# An antibody Fv against a Sulfobacillus DUF6504 protein

The target is a DUF6504 domain-containing protein from Sulfobacillus.

Target sequence: MDFYSELEDQSKSLVKVELKDRVPYRFWWHGQFHKIIRIIDYWRDVSEWWRGEPELWFWRVLTENQGVYELVCYPQSNQWWIYRVYD

Starting design, numbered sequentially along each chain: VH: QVQLVQSGAEVKKPGASVKVSCKASGYTFTVYDMHWVRQAPGQGLEWMGYIDPKDGGTKYNEKFKGKATMTSDTSASTAYMELSSLRSDDTAVYYCARDKLLIGGFDYWGQGTTVTVSS VL: DIVMTQSPSTLSASVGDRVTITCKASQSIGKQLAWYQQKPGKAPKLLISDATKLQSGVPSRFSGSGSGTEFTLTISSLQPDDFATYFCQQGYSSLLTFGQGTKLEIK

In silico complex, binder last:
Amino acid sequence: MDFYSELEDQSKSLVKVELKDRVPYRFWWHGQFHKIIRIIDYWRDVSEWWRGEPELWFWRVLTENQGVYELVCYPQSNQWWIYRVYD
Amino acid sequence: QVQLVQSGAEVKKPGASVKVSCKASGYTFTVYDMHWVRQAPGQGLEWMGYIDPKDGGTKYNEKFKGKATMTSDTSASTAYMELSSLRSDDTAVYYCARDKLLIGGFDYWGQGTTVTVSS
Amino acid sequence: DIVMTQSPSTLSASVGDRVTITCKASQSIGKQLAWYQQKPGKAPKLLISDATKLQSGVPSRFSGSGSGTEFTLTISSLQPDDFATYFCQQGYSSLLTFGQGTKLEIK
């Protein structure tokens, strides 16, 4: 089971992410905007470099109504999706 | 260089209103939230709320809902906070402060505006 | 609400002393903590973000540590310019709160 098979299974979970100064600012998910008020963590992962797969950028964020999410993108294509939702 | 310049000191009577301004320079005004923090004489810091200048969205500390109204004018790069129905316990120094999302703190502060409410 | 409790409330120290100020949160805030310095009649100045990240232009004698509920600001060798009031602030919840302050006085 590889990282990219989970991405393919979640193609319908792509999210619209608005940026401010190259930093995610808010996203549209489940019918509402979620304003990001804090970047808790940020990291990059190159999971399958031997297959020529591009680097992924991950953002753990806190939203205005206390939600914690992990967003992930391909930085060159500006495609984003939810990687993890915290309770 | 980043600078936040606030309007001058105000002396008001109970029941009046006051509008404090905070003019930003040295950065793109719409990129960062603007927070307001008060400090009563001899006391600590108390967060009042913020405005997002990009869309005008606000969030208030519940304690100040109905007391404070935060607005901004993006063409003037200026944030405002209006205090209504002033009482003597509204006497304080009021600061604007910039929230830089990635650092998790207020990296630049205005010089403060003293509001004195006395009869 | 997340209550931030600082100790001590007042600290007397001499130039050259190592000084430690503690901040406790009423619940875990991870590393979402900032430290500020405030001198009389002046706005607060951000010293440390994310519990440990020293801000640009802040002297290296300042350091922060901790995570969860307990945090420490340390000044390794106190200078005359360091006599001020220090505040911690949590950034974990959307309702931001400050500690009550620690006044650092010359002995």

Structures and binding changes alike come from a model's predictions for each variant, not from measurements.

## The heavy-chain loops and CDR-L3

Trial 1. Is heavy Y32N/K100N expected to enhance or reduce affinity?

Prediction: It is expected to enhance it greatly, and both mutations are kept. Heavy Y32 in CDR-H1 only grazes target K20 and D21, while N32 makes no lasting contact, nor does either residue at position 100 in CDR-H3. Nearby, heavy D33 gains a salt bridge to target K20 and heavy L101 gains a backbone-to-backbone hydrogen bond with target I39, though some other polar contacts go. The benefit seems indirect and cannot be assigned to either mutation alone.

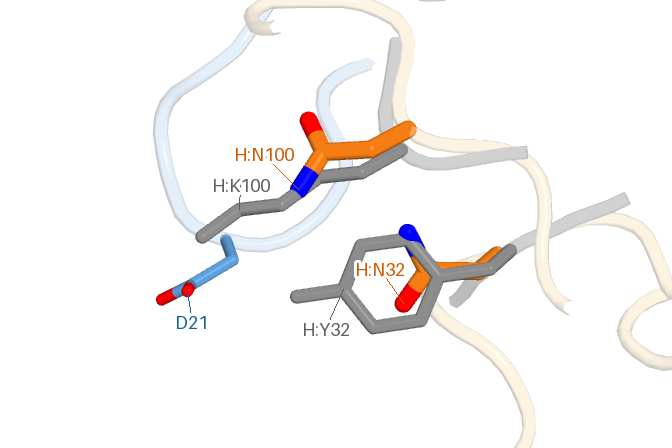
Heavy Y32N/K100N near target D21, with old side chains in gray, new ones in orange and target residues in blue. The close-ups each come from a single predicted structure, whose polar contacts are dashed; only those that persist from model to model count as bonds in the text.

Trial 2. Will the target be bound less tightly after light S94T?

Prediction: Yes, less tightly, so serine stays. In CDR-L3, threonine keeps serine's contacts with target I37 and E64 and adds a hydrogen bond to Q66. However, the salt bridge from heavy D33 to target K20 and the backbone bond from heavy L101 to target I39 disappear, which may outweigh the gain.

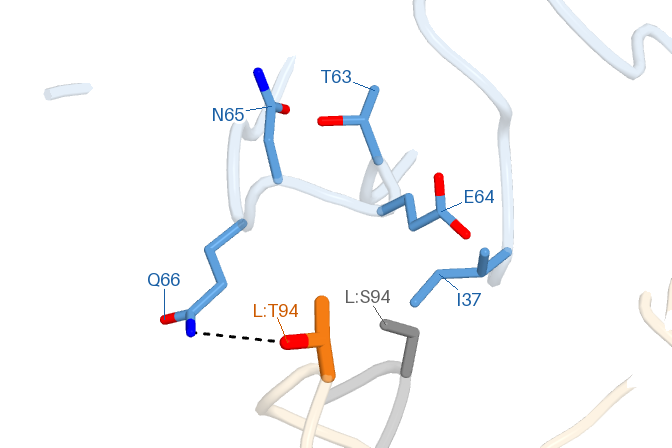
Light S94T with target I37, E64 and Q66.

Trial 3. If we introduce heavy V31D, should we expect the binder to improve?

Prediction: Yes, improvement is expected, and the mutation is carried forward. Heavy V31 in CDR-H1 rests against target D21, so aspartate brings two negative charges close together, which is normally unfavorable. Heavy L102 gains contact with target Y42, but the contacts at the mutated site do not explain the result.

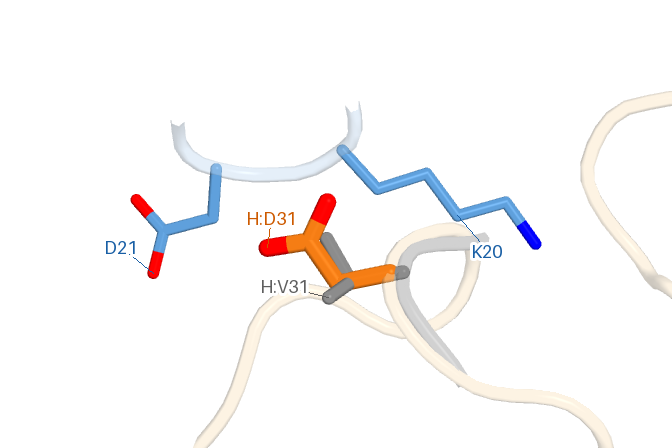
Heavy V31D with target K20 and D21.

Trial 4. Does light L96F leave the target bound more firmly than the best design so far does?

Prediction: Yes, more firmly, and it joins the mutations already kept. Light L96 in CDR-L3 has no stable contact with the target, whereas phenylalanine lies against target I37. The larger ring probably reaches a hydrophobic surface that leucine cannot.

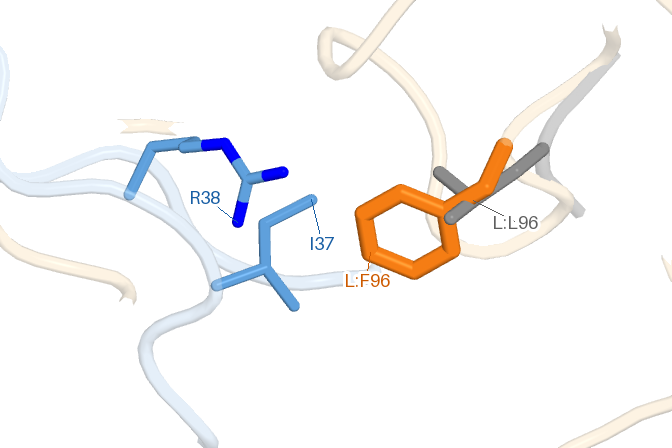
Light L96F with target I37 and R38.

## Around target K35 to I40

Trial 5. Is light Q32Y expected to raise or lower affinity?

Prediction: It is expected to lower it, so glutamine stays. Light Q32 in CDR-L1 leans on target R38, and tyrosine extends that contact to I40 and L62. Meanwhile, heavy D99 loses its salt bridge to target R38. The ring may disturb the arginine at a cost that the extra packing does not repay.

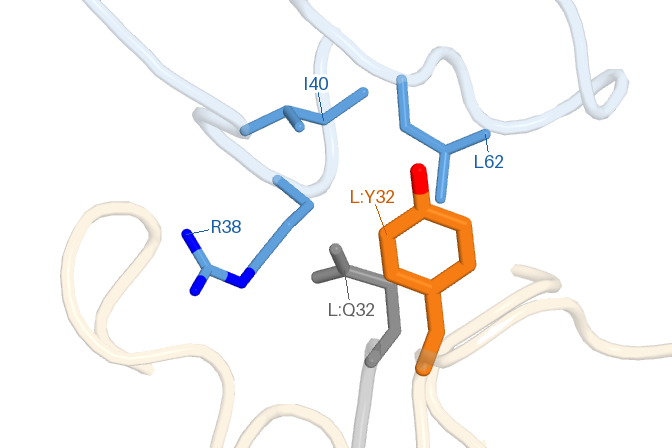
Light Q32Y with target R38, I40 and L62.

Trial 6. Will the target be held less tightly after heavy L101F/light S93M?

Prediction: Yes, far less tightly, and neither mutation is kept. Heavy L101 in CDR-H3 touches target Y25 and I39 and bonds to the I39 backbone. Phenylalanine spreads over target V23, I36, I37 and I39 but gives up Y25 and that bond. In CDR-L3, methionine settles against target Q66, which serine only brushes. The salt bridges from heavy D33 to target K20 and heavy D99 to target R38 also go. These losses may explain the decline, but neither mutation can be singled out.

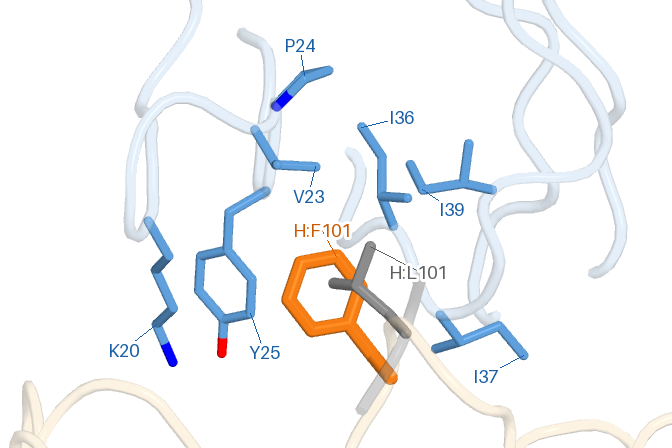
Heavy L101F with target V23, Y25, I36, I37 and I39.

Trial 7. Should we expect a better binder with heavy D33W?

Prediction: No, expect a decline, so aspartate remains. Heavy D33 in CDR-H1 forms salt bridges with target K20 and K35. Tryptophan trades them for a hydrogen bond to target Y25 and packing against Y25, K35, I37 and E64. Heavy D52 also loses its bridge to target K20. The two lysines appear better served by negative charge than by a broad ring.

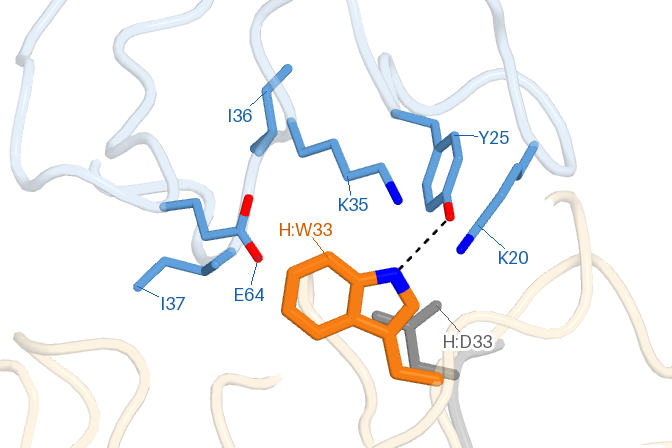
Heavy D33W with target K20, Y25, K35, I37 and E64.

Trial 8. Compared with the best design so far, does heavy D99E give a firmer hold on the target?

Prediction: No, a much weaker one, and it is set aside. Heavy D99 in CDR-H3 forms a salt bridge with target R38, while glutamate merely skims I37. Light Q32 also loses its packing against target R38, and light F96 against target I37. With the charge unchanged, the extra length probably spoils the fit.

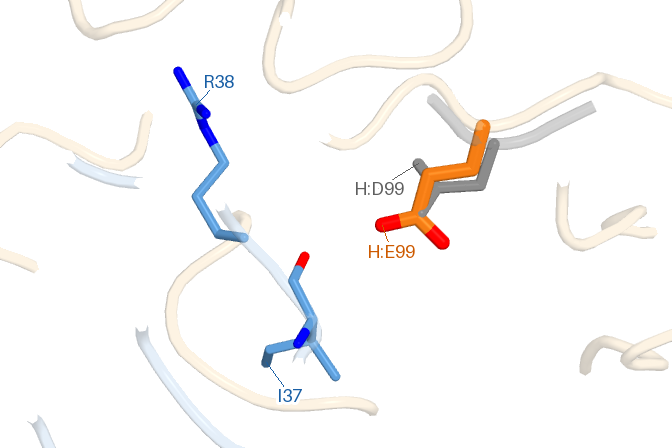
Heavy D99E with target I37 and R38.

## The light-chain loops and neighboring CDR-H3

Trial 9. Is light Q27L expected to be affinity-enhancing or affinity-reducing?

Prediction: It is expected to be neither, and it is not kept. Light Q27 in CDR-L1 has only a glancing contact with target Q66, and leucine has no persistent one. The position seems too peripheral to matter much.

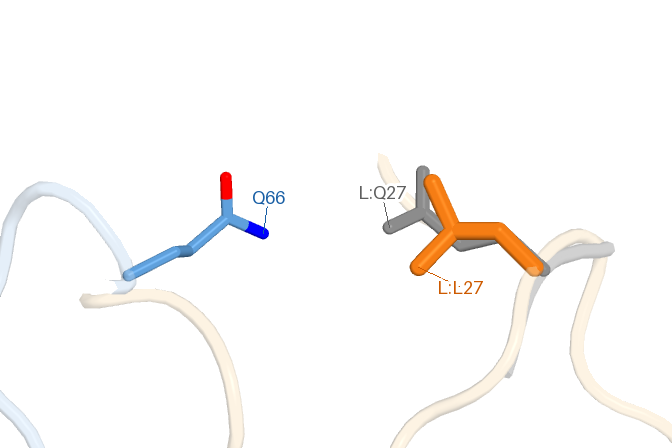
Light Q27L with target Q66.

Trial 10. Will binding be looser after heavy L102K/light G91S?

Prediction: No, about equally tight, so the best design so far stands. Heavy L102 in CDR-H3 sits against target I39 and Y42, and lysine retains only Y42. Light G91 in CDR-L3 grazes target I37, R38 and L62, whereas serine presses against R38 and hydrogen bonds to it. A loss and a gain may cancel, or both mutations may be nearly neutral.

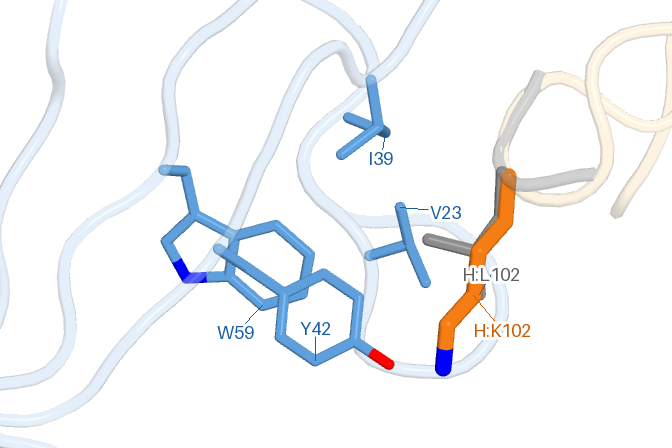
Heavy L102K with target V23, I39, Y42 and W59.

Trial 11. If we introduce light Q32E, should the binder improve?

Prediction: No, expect no meaningful change, and glutamine is retained. Both side chains lie against target R38. Glutamate forms no salt bridge despite its charge, suggesting that size matters more here.

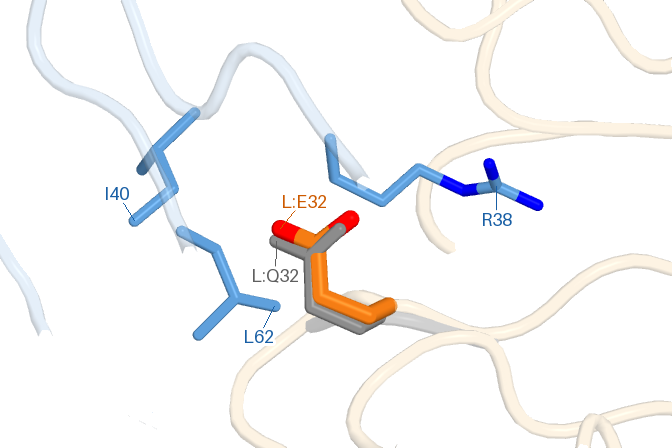
Light Q32E with target R38, I40 and L62.

Trial 12. Is the target bound more firmly with light Q32W than with the best design so far?

Prediction: No, far less firmly, and the mutation is dropped. Like tyrosine, tryptophan adds target I40 and L62 to glutamine's R38 contact, and the salt bridge from heavy D99 again disappears. Target R38 instead hydrogen bonds to the backbone of heavy L101, L102 and I103. Bulky rings here seem to push the arginine away from its acidic partner.

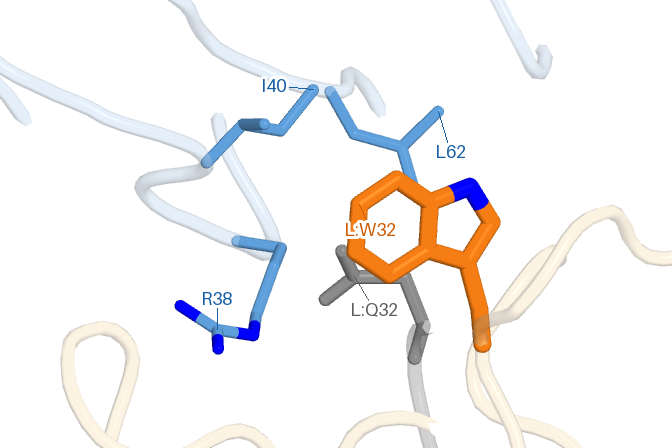
Light Q32W with target R38, I40 and L62.

Trial 13. Is light S93D expected to strengthen or weaken binding?

Prediction: It is expected to do neither, so serine stays. Light S93 in CDR-L3 faintly touches target I37 and Q66. Aspartate makes fuller contact with target Q66, but this apparently adds little, and nothing else shifts.

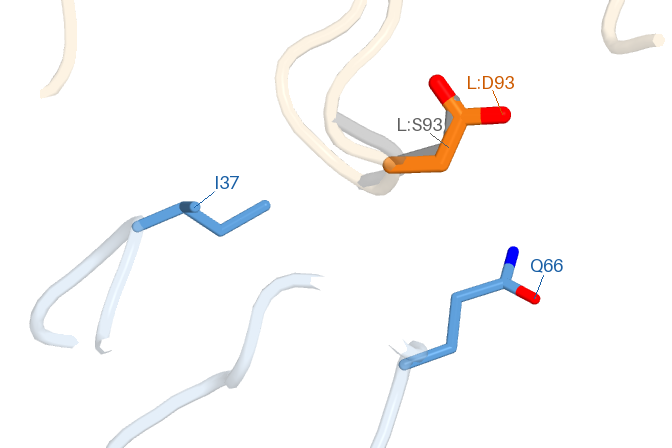
Light S93D with target I37 and Q66.

Trial 14. Will the target be bound less tightly after light G91K?

Prediction: Yes, less tightly, so glycine stays. Lysine keeps glycine's marginal contacts with target I37 and L62 but not R38, and heavy D99 loses its bridge to that arginine. Since the small serine is tolerated in trial 10, albeit alongside another mutation, lysine's length or positive charge is the likely problem.

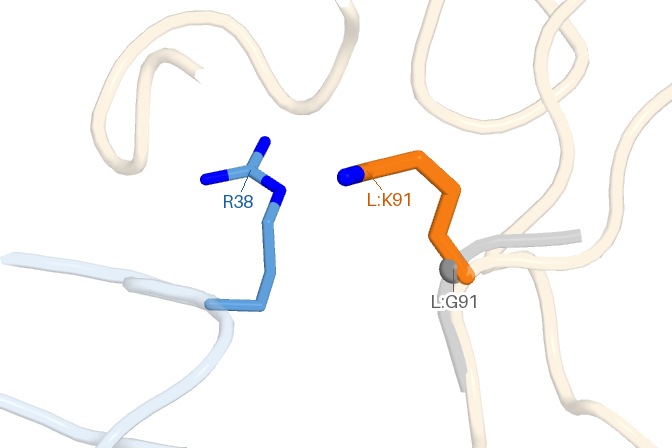
Light G91K with target R38.

## CDR-H3 at target I39 and Y42

Trial 15. Should we expect heavy L102D to improve the binder?

Prediction: No, expect a decline, and leucine is retained. Aspartate gives up leucine's contacts with target I39 and Y42 and rests on V23. A short, charged side chain is probably a poor match for this largely hydrophobic patch.

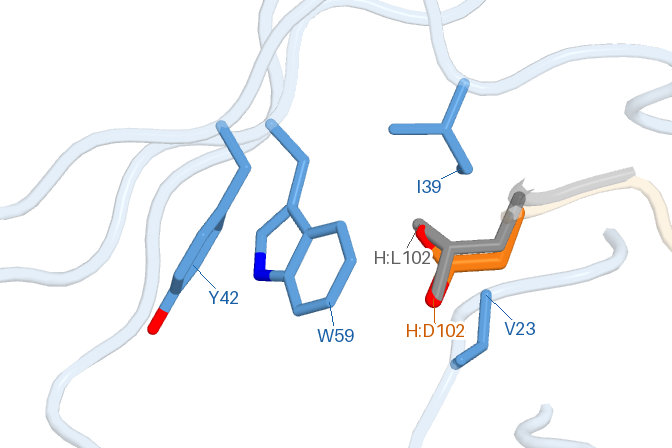
Heavy L102D with target V23, I39, Y42 and W59.

Trial 16. Does heavy L102G leave the target held more firmly than the best design so far does?

Prediction: No, much less firmly, and it is not kept. Glycine makes a backbone-to-backbone hydrogen bond with target I39 but cannot replace leucine's packing against I39 and Y42, and it may also loosen the loop. Together with the lysine and aspartate variants, this suggests that the side chain needs to reach target Y42.

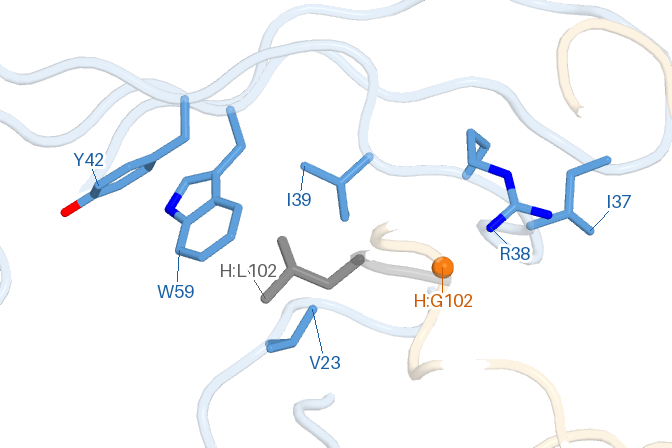
Heavy L102G with target V23, I39, Y42 and W59.

## The whole interface

The best design overall carries heavy V31D/Y32N/K100N and light L96F. It is predicted to bind far better than the start, and its interface is modelled with confidence.

Final design: VH: QVQLVQSGAEVKKPGASVKVSCKASGYTFTDNDMHWVRQAPGQGLEWMGYIDPKDGGTKYNEKFKGKATMTSDTSASTAYMELSSLRSDDTAVYYCARDNLLIGGFDYWGQGTTVTVSS VL: DIVMTQSPSTLSASVGDRVTITCKASQSIGKQLAWYQQKPGKAPKLLISDATKLQSGVPSRFSGSGSGTEFTLTISSLQPDDFATYFCQQGYSSLFTFGQGTKLEIK

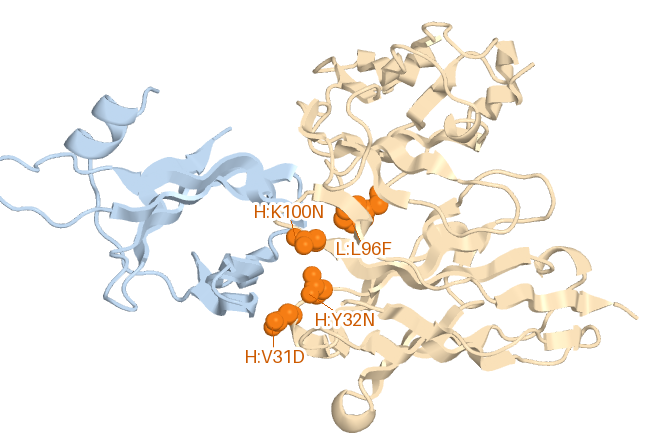
The final complex, with the target pale blue, the binder pale orange and the side chains that differ from the start as orange spheres.

What does this target want from a binder?

The predictions favor short acidic side chains facing the basic residues on its strands: heavy D33 and D52 at target K20 and K35, and heavy D99 at target R38. Heavy D55 also pairs with target R26, though neither it nor heavy D52 is varied. Hydrophobic packing completes the site, with light F96 on target I37, heavy L101 on target Y25 and I39, and a long side chain such as leucine at heavy 102 reaching target Y42. Heavy D31 and the N32/N100 pair are favored for less evident reasons.

The predictions argue against large rings at light 32 or heavy 33, lysine at light 91, threonine at light 94, glutamate at heavy 99, and aspartate or glycine at heavy 102. Above all, they favor preserving the salt bridge from heavy D99 to target R38, since every variant that loses it is expected to bind more weakly, whatever contacts it gains.